# Side-chain replacements in a minibinder against LptA

The binder covers a patch of β-strands and adjoining loops near the C-terminus of LptA, a lipopolysaccharide export protein from Halomonas. This surface offers backbone groups for strand pairing and hydrophobic side chains bordered by charged residues.

Target sequence: MNAFIRTALFALAVPLSAAAQTSQAPIEVEADQLDLDQRAGTAVYSGDVNIRQGNMQLRGDRVEIIRNDAGELSRAIATGERAYLRNQLDDQDEPMEGWARRVVYHVAERRVELIDQAELTQAGDQFTGGRLEYFIDREVVQARSDVSGSEPQRIRMTLQPAQ

Starting design, 66 residues: DPEYGEGWVRIAVPVENGDGEVILVQVLALVNDDGSVIAEVEDPKEALVFDRETMRQIIAEAKAAQ

Predicted structure:
């Protein structure tokens, strides 16, 4: 017996100097339903989920928010056909965008996993594969053919001409 | 209309793996007339780390050596 709940969650905004550390902007969530999992200490949003934190956006049919012991966002796990992530590191660069049936954002590591039917674009360049990891600070893509839980796919990239 | 197979080259590319070691990986690559590059890794046996600029440079250099 689940009622549909439209929920907005706010995290504390911590102002940081631009020269010092990554900003921890408030997390804003739009979804049709919220379920709290007391066992895991997590929040699960479902139904046309849209999550934003600063220049990061995460969309999916279902998103699980996991917080650490200090109450800070630790991971966000989005699933869908496909789930979507957008992140913009520099307001002069084009954003990084990712698609996969499962997208995992590891906040402290500044690392994104794209799992199953994975696709990533950055500055017009594209990578596809079964599993892609993007390391935000290094701006590198780590790719693998993960056969343990997904279909094997070859790694493919399309790179724009040098600027 | 470009055809798959025409203009494609197979090159050995130095790529960092998941353990931080640089290994040689066979890459099938095409450089289009506009300078864009398409590349595939057909048989990845481990995690591979790609830097876009490095890959673009290596593939362009391989074409120029043809």
């Amino acid at each position: 017996m689940n009622a549909f709940i439209r929920t907005a969650l706010f995290a504390l905004a911590v102002p940081l100097s631009a020269a010092a550390q990554t900003s921890q902007a408030p997390i804003e969530v739009e979804a049709d339903q919220l379920d709290l999992d007391q066992r895991a200490g997590t929040a699960v949003y479902s139904g046309d989920v849209n999550i934003r934190q600063g220049n990061m956006q995460l969309r999916g049919d279902r998103v699980e928010i996991i917080r650490n012991d200090a109450g800070e966002l630790s991971r966000a796990i989005a699933t869908g056909e496909r789930a979507y992530l957008r992140n913009q590191l520099d307001d002069q660069d084009e954003p990084m965008e990712g698609w996969a049936r499962r997208v995992v954002y590891h906040v402290a590591e500044r690392r994104v996993e794209l799992i199953d039917q994975a696709e990533l674009t950055q500055a017009g360049d594209q990578f596809t594969g079964g599993r892609l990891e993007y390391f935000i600070d290094r701006e590198v893509v780590q790719a693998r053919s993960d056969v343990s839980g997904s279909e094997p796919q070859r790694i493919r990239m399309t790179l724009q001409p040098a600027q | 209309d470009p055809e798959y197979g025409e203009g494609w080259v197979r090159i050995a590319v130095p790529v960092e793996n998941g353990d931080g070691e640089v290994i040689l990986v066979q890459v099938l690559a095409l450089v289009n007339d506009d300078g864009s590059v398409i590349a595939e890794v057909e048989d990845p046996k481990e995690a591979l780390v790609f830097d876009r600029e490095t890959m673009r440079q290596i593939i362009a250099e391989a074409k120029a050596a043809q």

The binder's third strand pairs with target Ile155, Met157 and Leu159, and its fourth strand with target Val141 and Ala143. Its helix lies against target Asp125 and Phe127.

All structures and binding changes here are computed, not measured. Each candidate makes one replacement in the parent sequence, meaning the best design so far.

## A39K

Binder Ala39, in the third strand, lies against target Met157 and hydrogen-bonds to it through the backbone. A39K is predicted to impair binding severely and is dropped. No reliable bound arrangement emerges, perhaps because a long, charged lysine fits poorly beside the methionine.

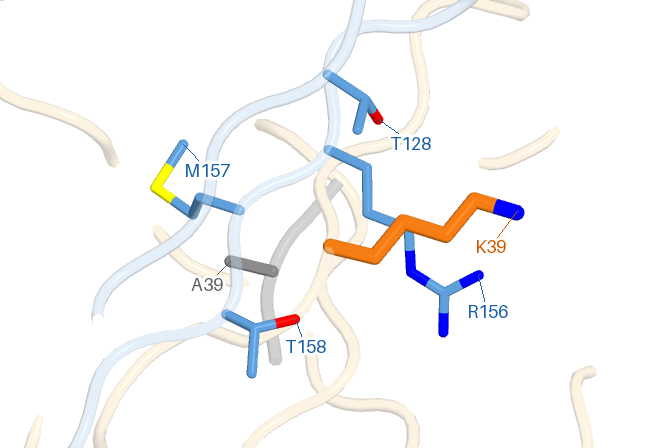
A39K overlaid on the parent's pose, with the old side chain gray, the new one orange, and target residues including Arg156 and Met157 blue. These views use one predicted model apiece and draw its polar contacts as dashes; the text goes by what most predictions agree on, which may be fewer bonds.

## S36E

Binder Ser36, earlier in that strand, rests against target Pro161. Placed in the parent sequence, S36E shifts predicted binding sharply for the worse, so serine stays. The candidate cannot be positioned with confidence. Glutamate may be too large for this spot.

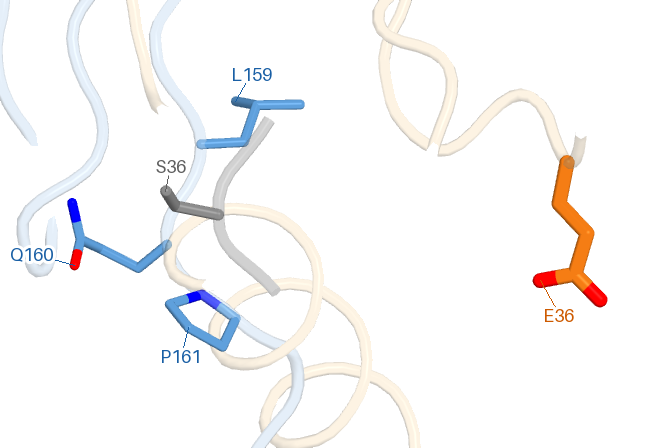
S36E overlaid on the parent's pose, near target Leu159, Gln160 and Pro161.

## F50V

Binder Phe50, in the fourth strand, nestles among target Phe127, Ala143, Ile155 and Met157 while its backbone pairs with Val141. Versus the parent sequence, F50V is predicted to bind far worse and is discarded. Its placement is uncertain, but valine plausibly leaves much of this hydrophobic space unfilled.

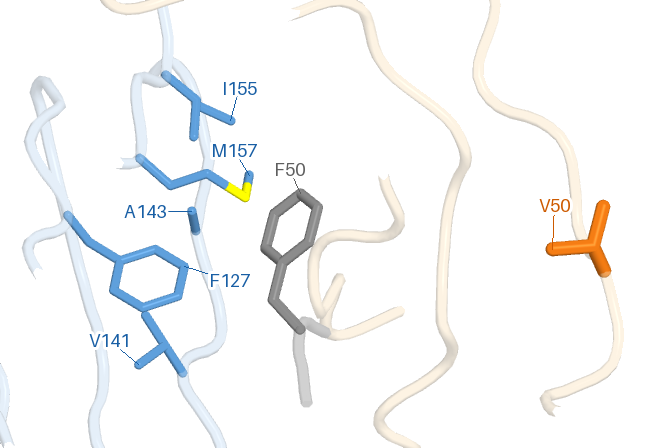
F50V on the parent's pose, among target Phe127, Ala143, Ile155 and Met157.

## F50Y

This replacement adds a hydroxyl to the binder ring that sits in the same hydrophobic cluster. In the prediction, F50Y seems to hurt binding badly, and phenylalanine remains. There is no dependable complex to inspect. Taken with valine, the result suggests a site that needs bulk but cannot accommodate an extra polar group.

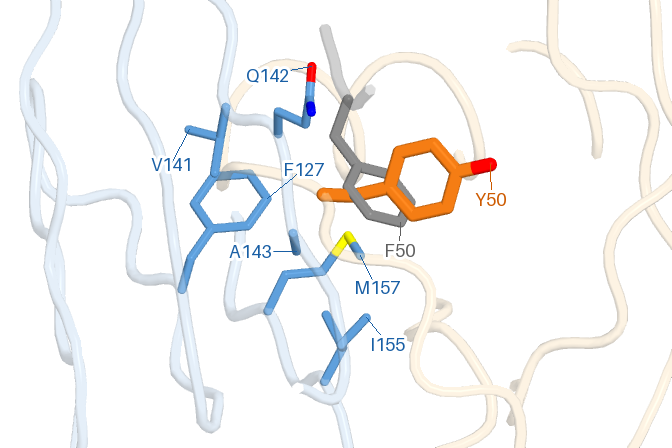
F50Y on the parent's pose, with target Phe127, Val141, Ala143 and Met157.

## A39W

Tryptophan replaces the binder's small Ala39 beside target Met157. What A39W produces is much weaker predicted binding, and it is not kept. The new residue retains the backbone bond and packing with Met157, but binder Phe50 loses target Phe127, and binder Met55 loses target Met157. As with lysine, size is a likely problem, here apparently disturbing the neighbors.

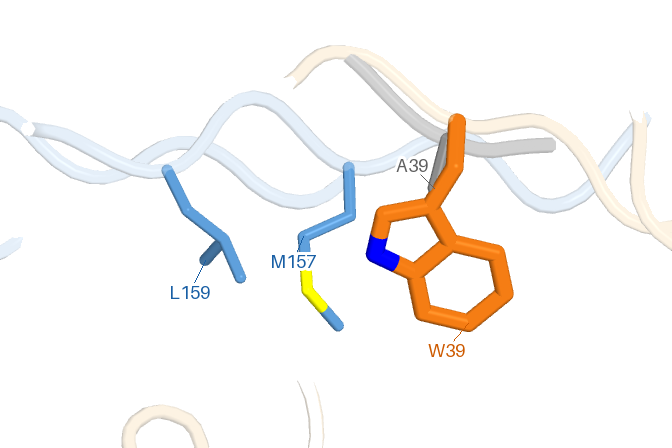
A39W beside target Met157 and Leu159.

## E46D

Binder Glu46 sits in a loop and only grazes target Ala143. E46D is expected to weaken binding a great deal, so glutamate stays. The candidate has no well-defined bound position, and the original marginal contact does not explain so large an effect.

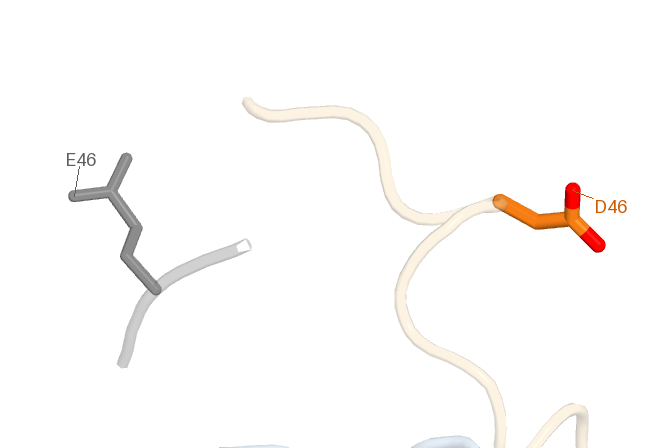
E46D on the parent's pose, with no target residue near enough to draw.

## R52I

Binder Arg52, in the helix, forms a salt bridge with target Asp125, hydrogen-bonds to the backbone of Gln122 and leans on Phe127. In the parent sequence, R52I leaves predicted binding about where it was and is not adopted. Isoleucine keeps only the Phe127 contact, suggesting that the polar links are dispensable or that hydrophobic packing offsets their loss.

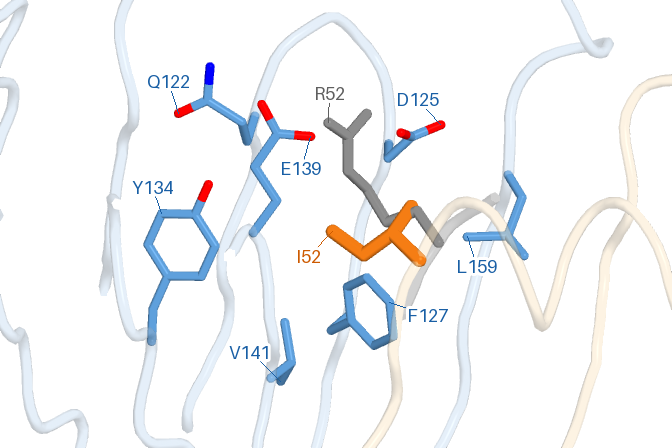
R52I with target residues including Gln122, Asp125 and Phe127.

## S36V

Valine puts a branched, nonpolar group where binder Ser36 meets target Pro161. Versus the parent sequence, S36V is expected to bind much worse and is set aside. No trustworthy complex results. Since glutamate also fares poorly, serine's small size or its hydroxyl may matter.

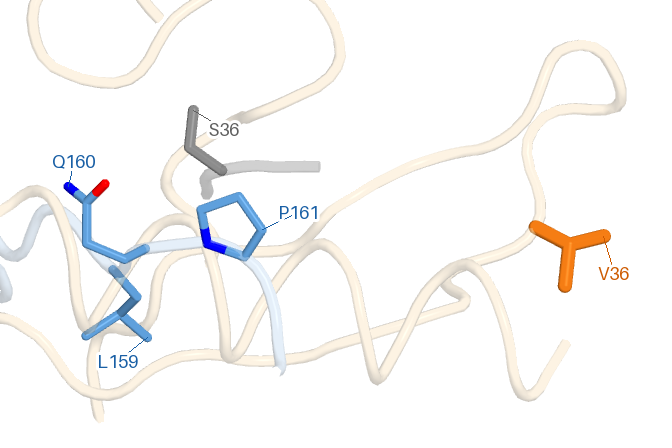
S36V on the parent's pose, beside target Gln160 and Pro161.

## R52E

This replacement reverses the charge of binder Arg52, the partner of target Asp125. As modelled, R52E seems to hurt binding greatly, and arginine is retained. The bound arrangement is unresolved. Because neutral isoleucine is tolerated, repulsion from target Asp125 and nearby Glu139 is a likelier cause than the missing salt bridge.

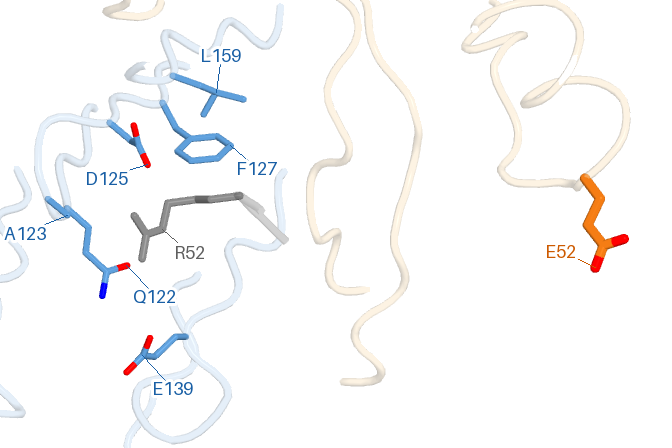
R52E on the parent's pose, near target Asp125, Phe127 and Glu139.

## R56Q

Binder Arg56, one helical turn along, also forms a salt bridge with target Asp125. It hydrogen-bonds to the backbone of target Gln160 and touches Ala162. R56Q yields far weaker computed binding and is dropped. The candidate finds no convincing placement, possibly because the shorter, neutral glutamine cannot link these parts of the target.

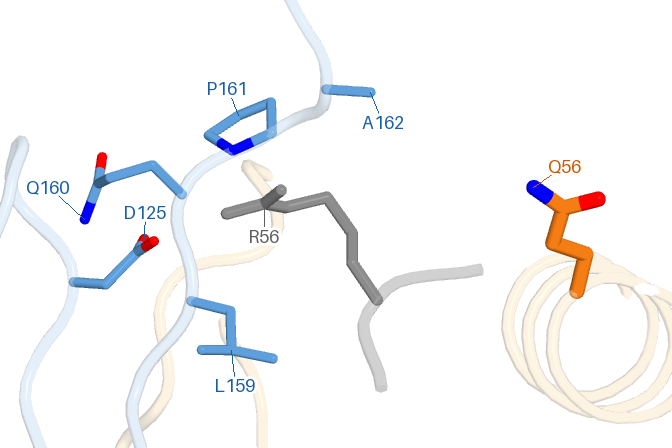
R56Q on the parent's pose, with target Asp125, Gln160 and Ala162.

## E40D

Binder Glu40, in the third strand, touches target Arg154 and Arg156 but forms a salt bridge only with Arg156. E40D is predicted to improve binding and joins the parent sequence. Aspartate forms salt bridges with both arginines, and binder Arg52 gains contact with target Leu159. The charge is unchanged, so the shorter side chain likely positions it better.

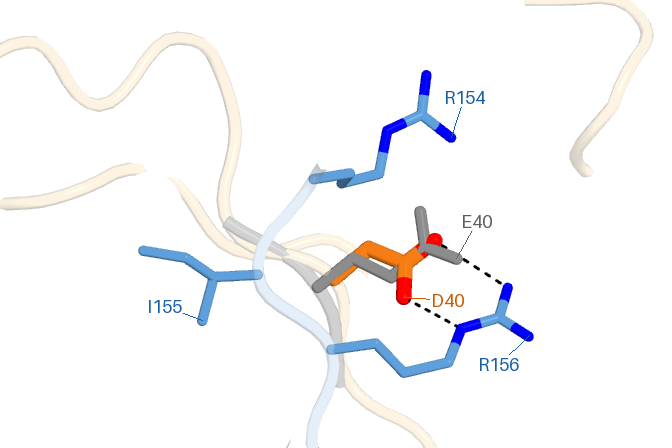
E40D with target Arg154, Ile155 and Arg156.

## V27F

Binder Val27, in the second strand, has no persistent contact with the target. Added to the parent sequence, V27F leaves modelled binding essentially unchanged and is not carried forward. Phenylalanine reaches target Met157 while binder Arg52 loses target Leu159, and these changes may cancel.

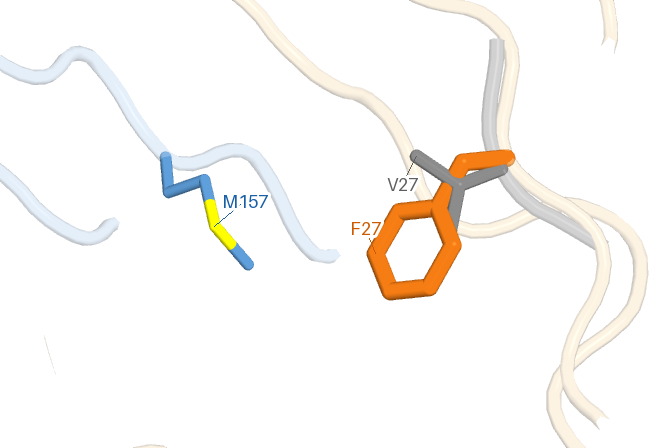
V27F beside target Met157.

## I38T

Binder Ile38, in the third strand, lies against target Arg156. Versus the parent sequence, I38T is predicted to bind better, and it is kept alongside E40D. Threonine still touches Arg156 and adds a hydrogen bond to target Thr158. It plausibly helps by supplying a hydroxyl while preserving the β-branching that suits a strand.

Surrounding shifts may also contribute. Binder Met55 gains target Phe127 and Leu159, and binder Ser36 moves from target Pro161 to Gln160. Binder Phe50 loses target Phe127, and binder Arg52 loses its hydrogen bond to target Gln122.

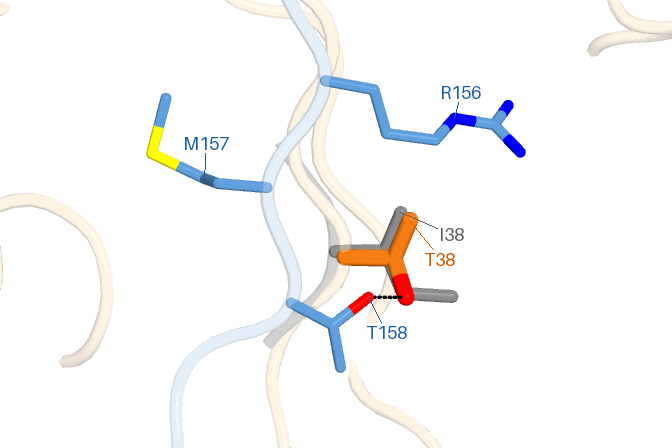
I38T with target Arg156, Met157 and Thr158.

## M55I

Binder Met55, in the helix, now contacts target Phe127 and Leu159. As computed, M55I seems to hurt binding severely, so methionine stays. Isoleucine reaches only Leu159. Although binder Phe50 regains target Phe127, binder Thr38 loses its bond to target Thr158, and binder Ser36 parts from target Gln160. Methionine's length and flexibility may let the interface settle in a way that isoleucine cannot.

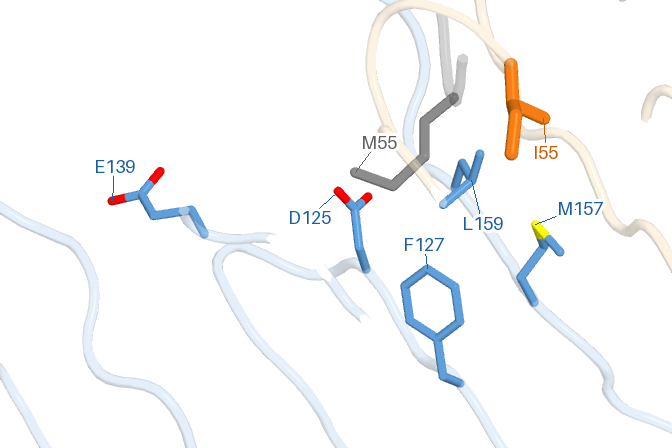
M55I among target residues including Phe127, Met157 and Leu159.

## A39W alongside I38T and E40D

Binder Ala39, now flanked by Thr38 and Asp40, still pairs with the backbone of target Met157. What A39W produces here is again much weaker predicted binding, and alanine remains. Tryptophan keeps the pairing and presses against Met157. Some contacts appear, including binder Phe50 with target Ile155, but binder Asp40 loses its packing against target Arg154, and binder Ile58 loses target Leu159. Bulk again seems to unsettle the surrounding fit.

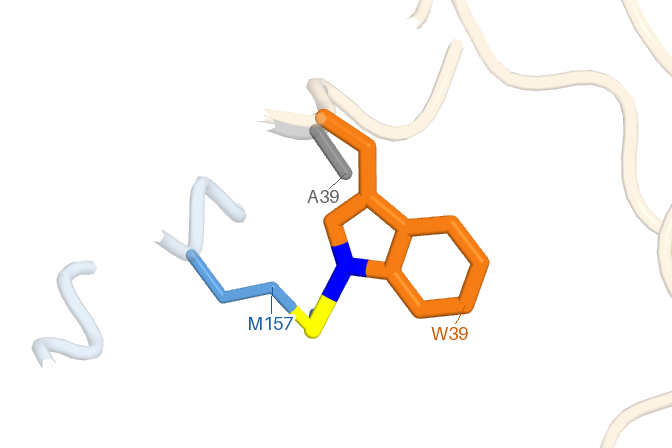
A39W next to target Met157.

## G35D

Binder Gly35, in the third strand, only brushes target Pro161. G35D is expected to make little difference to binding and is not adopted. Aspartate is similarly peripheral, which may explain the tolerance.

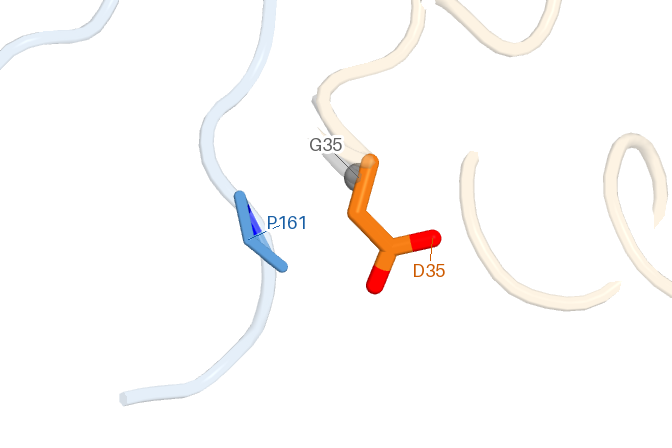
G35D near target Pro161.

## The design with I38T and E40D

The best design carries I38T and E40D. It is predicted to bind far better than the starting design, with a confidently modelled interface.

Final sequence: DPEYGEGWVRIAVPVENGDGEVILVQVLALVNDDGSVTADVEDPKEALVFDRETMRQIIAEAKAAQ

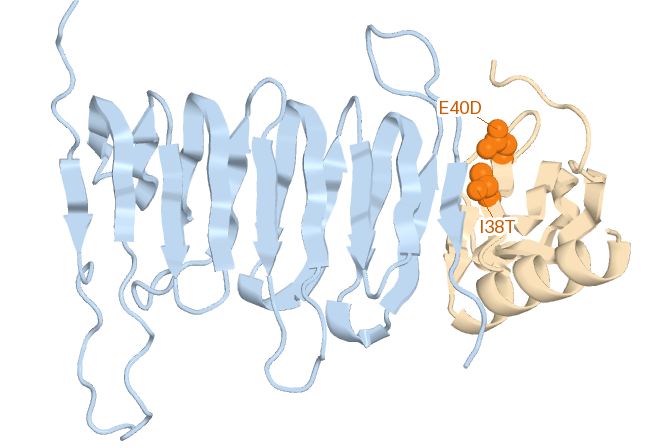
The whole final complex, with the target pale blue, the binder pale orange, and the I38T and E40D side chains as orange spheres.

## What the target wants from a binder

The predictions favor backbone pairing from binder Val37, Ala39 and Val41 to target Leu159, Met157 and Ile155, and from binder Leu48 and Phe50 to target Ala143 and Val141. Along the third strand, they favor short side chains: serine at 36, alanine at 39, threonine at 38 to hydrogen-bond with target Thr158, and aspartate at 40 to engage target Arg154 and Arg156.

For hydrophobic packing, they prefer binder Phe50 against target Ala143 and Met157, and binder Met55 against target Phe127 and Leu159. Binder position 52 accepts arginine or isoleucine in the starting design, and its arginine pairs with target Glu139 in the final one. Binder Arg56 and Glu46 are worth keeping, although each is tested only in the starting design and the preference for Glu46 is unexplained.

The predictions argue against larger side chains at binder positions 36 and 39, a smaller or more polar residue at 50, negative charge at 52, and isoleucine at 55.